# Substitutions in a nanobody designed against TsaE

The target was the tRNA threonylcarbamoyladenosine biosynthesis protein TsaE from Gammaproteobacteria.

Target sequence: MLTNSLYLDDEAATLEFGKVLAKATFQNPASSVASAAAESGIPSVGGVIHLHGDLGAGKTSLTRGLMRGYGYEGAVKSPTYTLVEPYEFKYCNIYHFDLYRLSDPEEVEYLGTDDYFAASNLCIFEWAERGSNIIPPADLRINIELEGTGRRLSCQSLSEKGELIAKRLWN

Starting nanobody (VHH), numbered sequentially along the chain: EVQLVESGGGLVQPGRSLTLSCAASGFTFSVYRMGWYRQAPGKQRELVAAIYGESTKYADSVKGRFTISRDNAKNSIYLQMNSLRPEDTALYYCAARNLLTGVYYWGQGTQVTVSS

Backbone model:
């Protein structure tokens, strides 16, 4: 289990760290973000990422950066009303969940979350604490807190896959 | 454009201390791992210390004697070198590695000479 942190000066820094996080999840760590964009995606190690932080902390900006790292250039908004937004790439899918408005845990079970967790897919949960009894355990838990005029990001690895990703990020 | 300017090198006696500074510009810290490398005459450039976020890494030969730190407000990194030895004599370089591209940027280096 590893815990690491960094300070993010602004939203641009959060988005850029999202790209660094995406690269850490590539199956081949030598592959570049430019290659992912050119190929409409790249194979992923997959995994479950739980994002914690207050409204406006930067969870969606981080998620947007991750999607950019896999080559998606469109709008990335939190799926507050639909619970999940799929991003389909040539070699994997990335699923972006927002549990902020979750009132009934069965809503998540009805979505069939086990299908989303296929080996190569990434699942990113905003407001993961709202679904803690239902959603799968995290490989990485990321917390974003206000600090001064910027943000403090902390990252805790919670599995062997999480430790692999964290080693690529921080080592 | 990424620019790195080292300072603080000099001639010191064994057992003494020295602090190196590196002023950085032209990038955001969220994508750059910063570090100090050194190159002694006739030898390969080697990592001394690196920092990304709160995470630090040190070469075995300097653990416990050297400390890397970063001041985000001053856009600078530092290397505190304590208990200096003659084998620490080298040209010390500040480096920034872009984690998205793998590309390194280097300063010009600052000479550290440890001698009686």

All structures and outcomes described here were computed predictions, not measurements.

1. Carrying V31I and G53A, the binder was predicted to attach less firmly than the starting design. In CDR1, Ile31 lay against target Glu16 and Val20, as valine had. In CDR2, Ala53 packed against target Leu6 and Trp170, which glycine had only grazed. Binder Glu54 exchanged its backbone-to-backbone hydrogen bond with target Ser5 for another hydrogen bond to that residue, and binder Ser30 left target Ala13. These shifts may have outweighed the added packing.

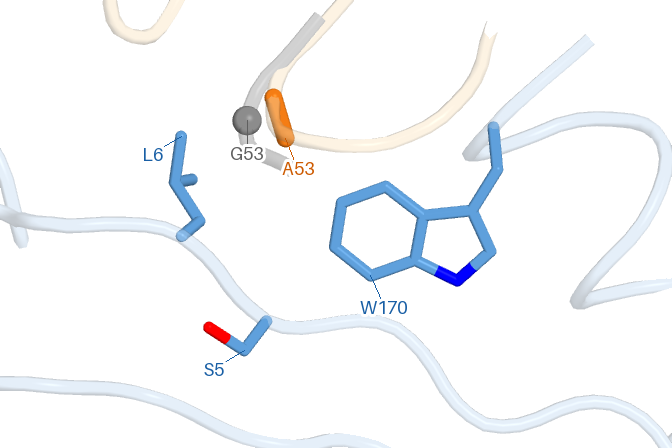
G53A beside target Ser5, Leu6 and Trp170, with the old side chain in gray, the new one in orange and target residues in blue. Each close-up shows one of several predicted models, with close polar atoms joined by dashes; the description keeps to bonds found in a majority of the models.

2. Given Y52W, predicted binding dropped sharply. Tyr52 in CDR2 had rested on a hydrophobic patch formed by target Leu6, Phe17 and Trp170, whereas the variant could not be placed reliably. The larger indole ring may have been hard to accommodate with the surrounding loops as they stood.

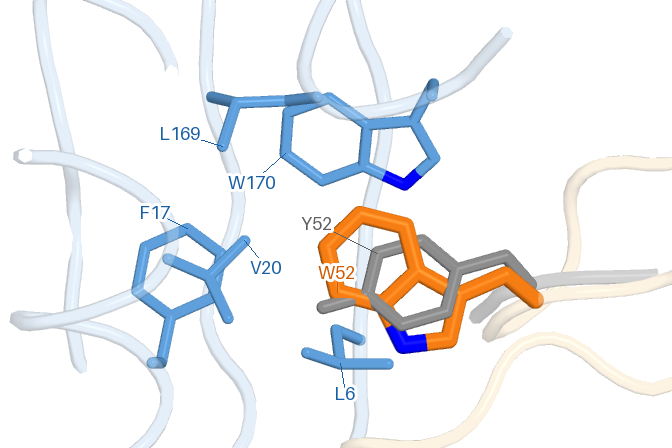
Y52W with target Leu6, Phe17, Val20, Leu169 and Trp170.

3. The computed effect of G53A alone was strongly unfavorable. Binder Gly53 had made only glancing contact with target Ser5, Leu6 and Trp170, and with alanine no dependable binding mode emerged. The contacts did not explain why this variant suffered more than the one that also carried V31I.

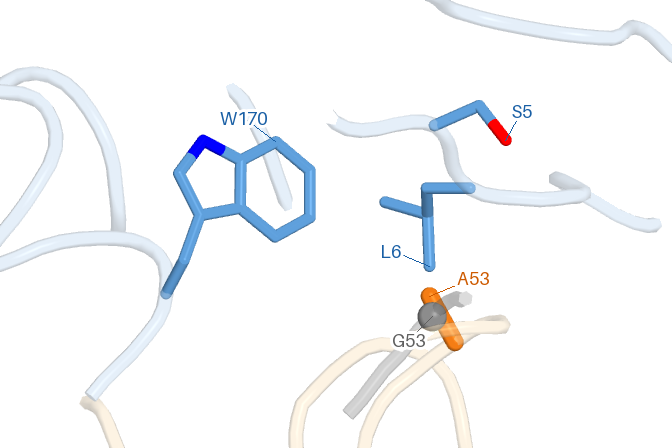
G53A with target Ser5, Leu6 and Trp170.

4. S30R with Y52W was predicted to reduce affinity greatly compared with the best design so far, still the starting sequence. Both substitutions added bulk, one where serine had met target Ala13 and the other at the hydrophobic patch. The modelled complex was too uncertain to interpret, and since Y52W alone had fared similarly, the role of the arginine was unknown.

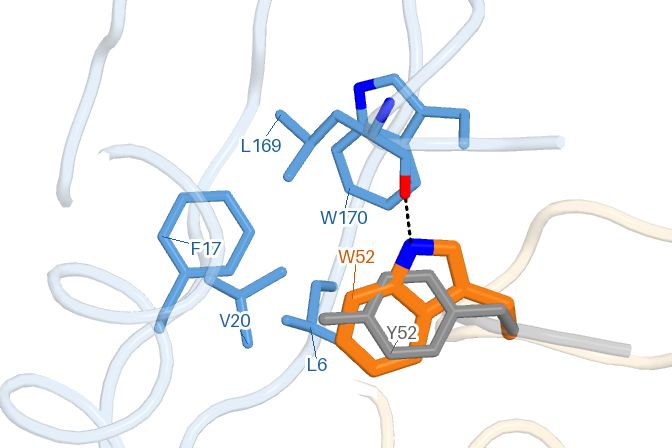
Y52W near target Leu6, Phe17 and Trp170.

5. Modelling suggested that S30G with Y52R severely hindered recognition of the target, leaving no well-defined complex. Glycine removed the side chain next to target Ala13, while arginine brought a positive charge to the position facing target Leu6, Phe17 and Trp170. Burying a charge among nonpolar groups is generally costly, though neither substitution was tested separately.

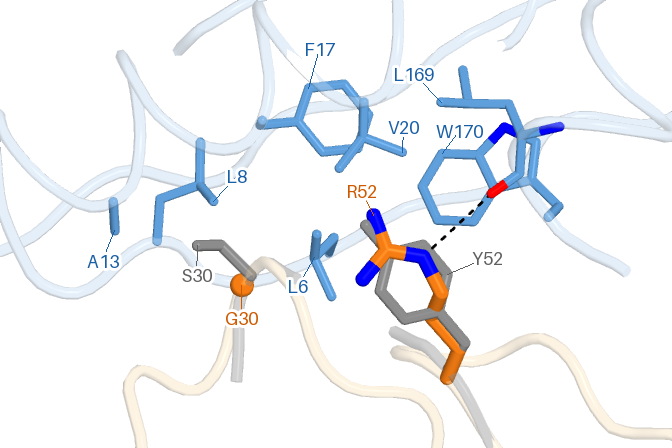
Y52R and S30G with target Leu6, Ala13, Phe17 and Trp170.

6. With G53I and K57S, expected affinity was badly compromised, and the binder had no reliable placement. Both CDR2 residues had only brushed the target, Gly53 near its Leu6 and Trp170 and Lys57 at its Asn171. A branched isoleucine in place of glycine could have crowded or strained the loop, but its effect could not be separated from the loss of the lysine.

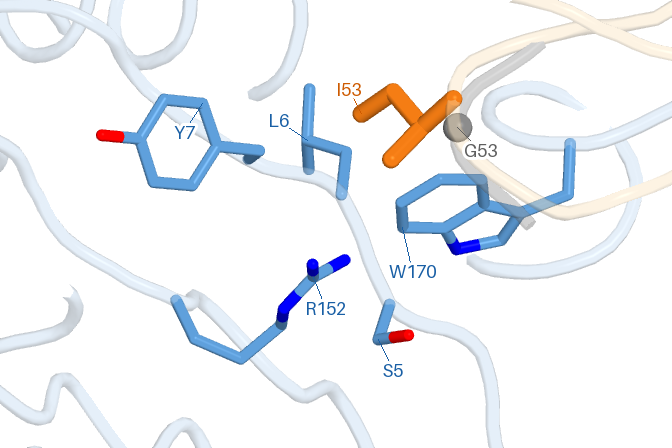
G53I, with the variant laid onto the earlier design's pose, beside target Ser5, Leu6, Tyr7, Arg152 and Trp170.

7. Carrying Y52V, the binder was predicted to hold the target far less firmly, and its position became uncertain. Valine is hydrophobic but much shorter than tyrosine, so it probably could not span target Leu6, Phe17 and Trp170 as the ring had. Nonpolar character alone seemed insufficient here.

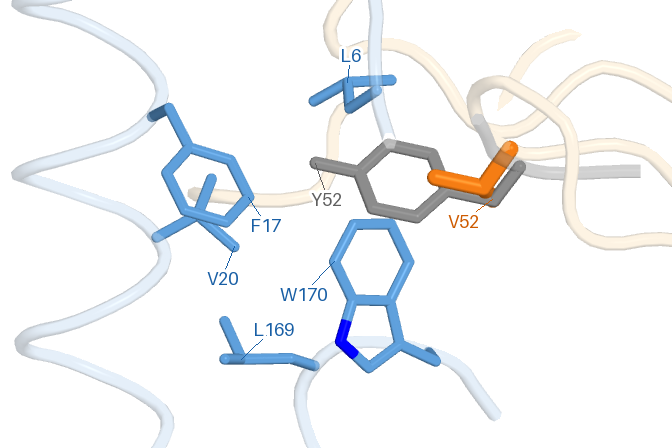
Y52V with target Leu6, Phe17 and Trp170.

8. Given Y52W and L100F, modelled binding dropped. Binder Trp52 kept the tyrosine's packing partners and also reached target Val20 and Leu169. In CDR3, Leu100 had touched target Lys19 and Val20, whereas Phe100 lay against Lys19, Lys23, Val33 and Gly69 and made a backbone hydrogen bond to Lys23. CDR1 contacts shifted too: binder Thr28 and Val31 met target Ala13, and binder Ser30 left it to hydrogen-bond with the backbone of target Tyr7. Binder Val31 lost target Val20, and binder Arg33 lost its hydrogen bond to the backbone of target Leu169. Phe100 apparently gave the Trp52 binder a defined placement, without making it a match for the starting design.

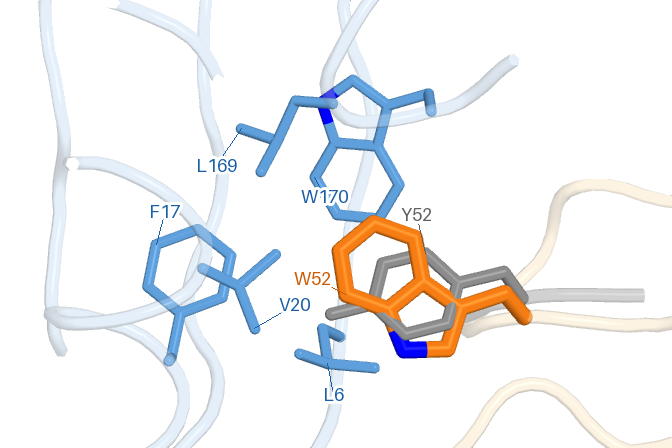
Y52W among target Leu6, Phe17, Val20, Leu169 and Trp170.

9. The predicted effect of R33Q with Y52W was highly unfavorable. Arg33 in CDR1 had hydrogen-bonded to the backbone of target Leu169 and leaned on target Asn171, and glutamine is shorter and uncharged. No trustworthy complex was obtained, but that had also been true of Y52W alone, so the glutamine could not be blamed.

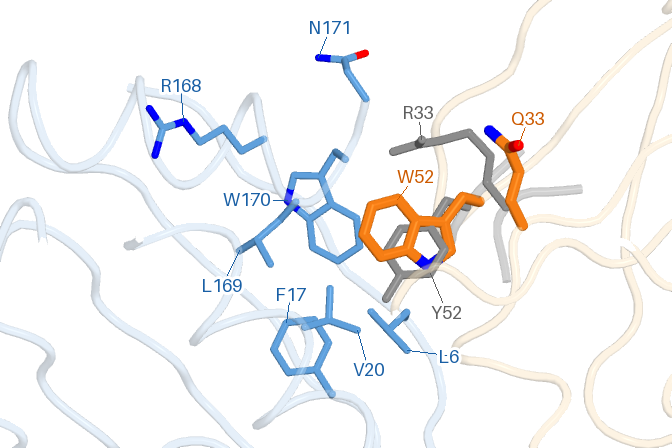
Y52W and R33Q with target Leu6, Phe17, Leu169, Trp170 and Asn171.

10. V103E was predicted to enhance affinity relative to the starting design. Neither valine nor glutamate at this CDR3 position made a consistent contact with the target, so the contacts offered no explanation. The variant became the best design so far, and Glu103 was carried forward.

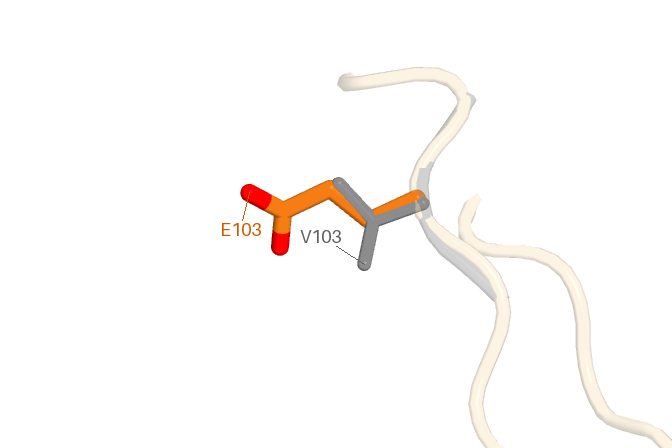
V103E, with no target residue close enough to be drawn.

11. Modelling suggested that L100Y enhanced recognition of the target. Where leucine had touched target Lys19 and Val20, Tyr100 packed against Lys19, Lys23, Val33 and Gly69, with a backbone hydrogen bond to Lys23. Phenylalanine had done the same, but tyrosine also hydrogen-bonded to the backbone of target Gly69. The site plausibly suited a ring lying along the lysines' nonpolar stems, with a hydroxyl at its tip. Binder Ser30 moved from target Ala13 to pack against Tyr7 and hydrogen-bond with its backbone and with Asp9. Meanwhile, binder Val31 lost target Val20, and binder Arg33 lost its bond to target Leu169. Tyr100 was kept alongside Glu103.

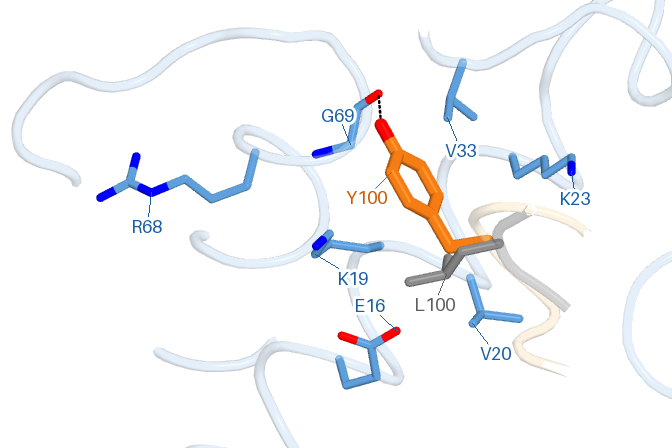
L100Y with target Lys19, Val20, Lys23, Val33 and Gly69.

12. With Y52W and G53A, expected affinity improved over the best design so far. Binder Trp52 still covered target Leu6, Phe17 and Trp170 and added a hydrogen bond to the backbone of Leu169, presumably through its indole NH. Binder Ala53 packed against target Leu6 and Trp170, where glycine had only skimmed Ser5 and Leu6. The gain came despite the loss of binder Ser30's packing against target Tyr7, binder Glu54's backbone pairing with target Ser5, and binder Ser55's hydrogen bond to target Asn4. Each substitution alone had been very damaging in the starting design, so the benefit probably depended on their pairing, on Tyr100 and Glu103, or on both. The pair was carried forward.

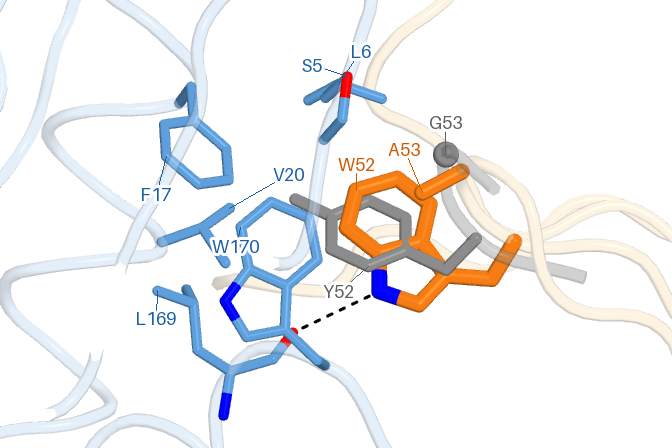
Y52W and G53A with target Ser5, Leu6, Phe17, Leu169 and Trp170.

13. Carrying V31P, the binder was expected to attach much less firmly. Val31 had sat against Ala13 and Glu16 on a target helix, and the proline variant found no convincing position. Proline restricts the backbone and lacks an amide hydrogen, so it may have distorted CDR1.

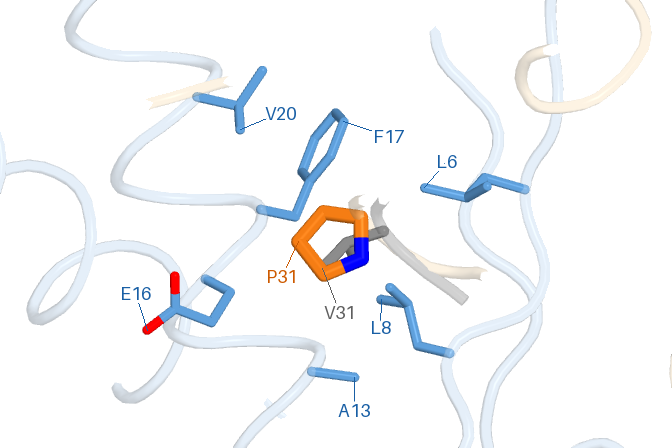
V31P with target Ala13, Glu16, Phe17 and Val20.

14. Given W52L, predicted binding fell steeply, and the interface could no longer be modelled with confidence. Leucine offered neither a broad ring for target Leu6, Phe17 and Trp170 nor a side-chain donor for the backbone of target Leu169. Together with Y52V, this suggested that the patch favored an aromatic partner.

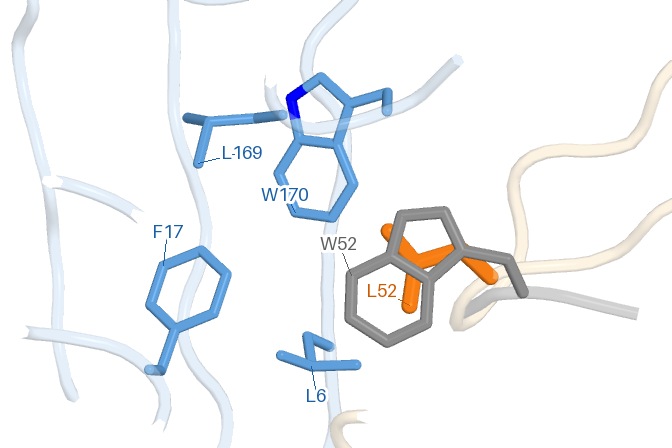
W52L with target Leu6, Phe17, Leu169 and Trp170.

15. The computed effect of R33K was roughly neutral for binding. By this stage binder Arg33 hydrogen-bonded to the backbone of target Asn171, and lysine did likewise. Either long, positively charged donor appeared to serve at the end of the target chain. With no clear gain, Arg33 was retained.

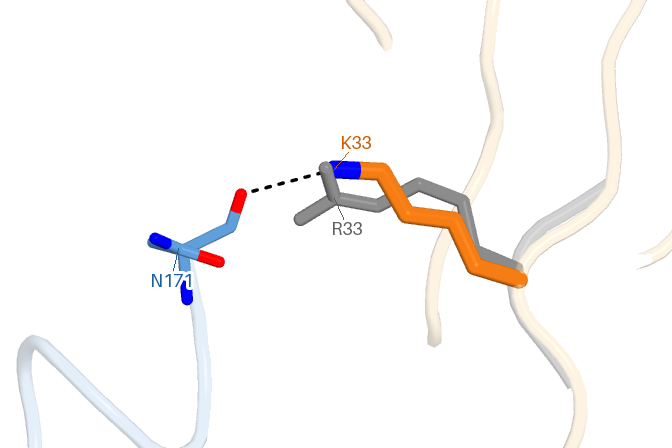
R33K with target Asn171.

16. T28M with V31G was predicted to reduce affinity greatly compared with the best design so far. Binder Thr28 and Val31 had both touched target Ala13, with Val31 also reaching target Glu16, but the variant's placement was unresolved. Glycine may have removed packing and loosened CDR1, or methionine may have crowded the helix; the paired change could not distinguish these.

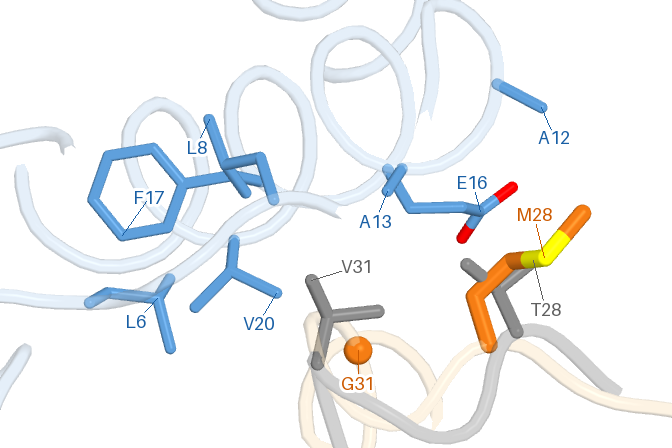
V31G and T28M with target Ala12, Ala13, Glu16 and Phe17.

17. Modelling suggested that Y100L strongly hindered recognition, with no reliable complex remaining. The reversion removed the ring that had lain against target Lys19, Lys23, Val33 and Gly69, along with the hydroxyl available to the Gly69 backbone. Leucine had supported a defined interface in the starting design, so the binder carrying Trp52, Ala53 and Glu103 seemed to depend more heavily on this CDR3 anchor.

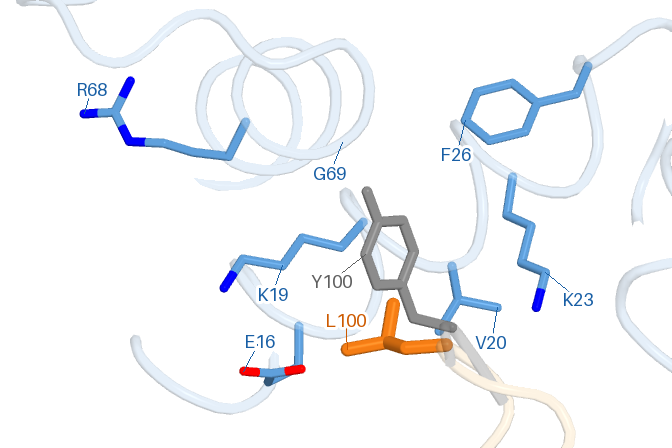
Y100L with target Lys19, Val20, Lys23 and Gly69.

The best design overall was variant 12, which carried Y52W, G53A, L100Y and V103E. It was predicted to bind far better than the starting design, and its interface was modelled with confidence.

Final sequence: EVQLVESGGGLVQPGRSLTLSCAASGFTFSVYRMGWYRQAPGKQRELVAAIWAESTKYADSVKGRFTISRDNAKNSIYLQMNSLRPEDTALYYCAARNLYTGEYYWGQGTQVTVSS

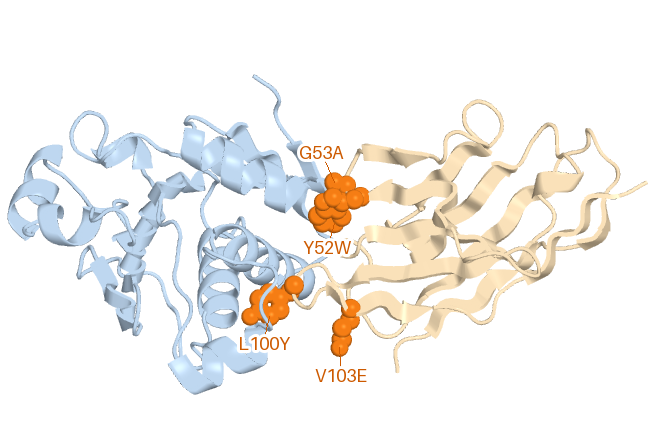
The whole final complex, with the target in pale blue, the binder in pale orange and the side chains that differ from the start as orange spheres.

The predictions favored a binder with two aromatic anchors. At binder position 52, a large ring covered target Leu6, Phe17 and Trp170. Tyrosine served at first, and tryptophan, with its hydrogen bond to the backbone of target Leu169, came out ahead only alongside binder Ala53, Tyr100 and Glu103. At binder position 100, they favored a tyrosine that packed against target Lys19, Lys23 and Val33 and hydrogen-bonded to the backbone of target Gly69.

Around these anchors, the favored binder had compact Thr28 and Val31 against the target helix bearing Ala13 and Glu16, a small Ala53 against target Leu6 and Trp170, and arginine or lysine at position 33 for the backbone of target Asn171. Binder Glu54 hydrogen-bonded to target Ser5 and formed a salt bridge with target Arg152, and binder Leu99 covered target Val20, though neither was varied. Binder Glu103 was favored without an evident contact.

The predictions argued against valine or leucine at binder position 52, proline at 31, and a return to leucine at 100. Arginine at 52, isoleucine at 53 and glycine at 31 also looked risky, although each was tested only in a pair. Tryptophan at 52 and alanine at 53 were disfavored singly in the starting design yet favored together later, so such substitutions were worth retesting once the rest of the interface had changed.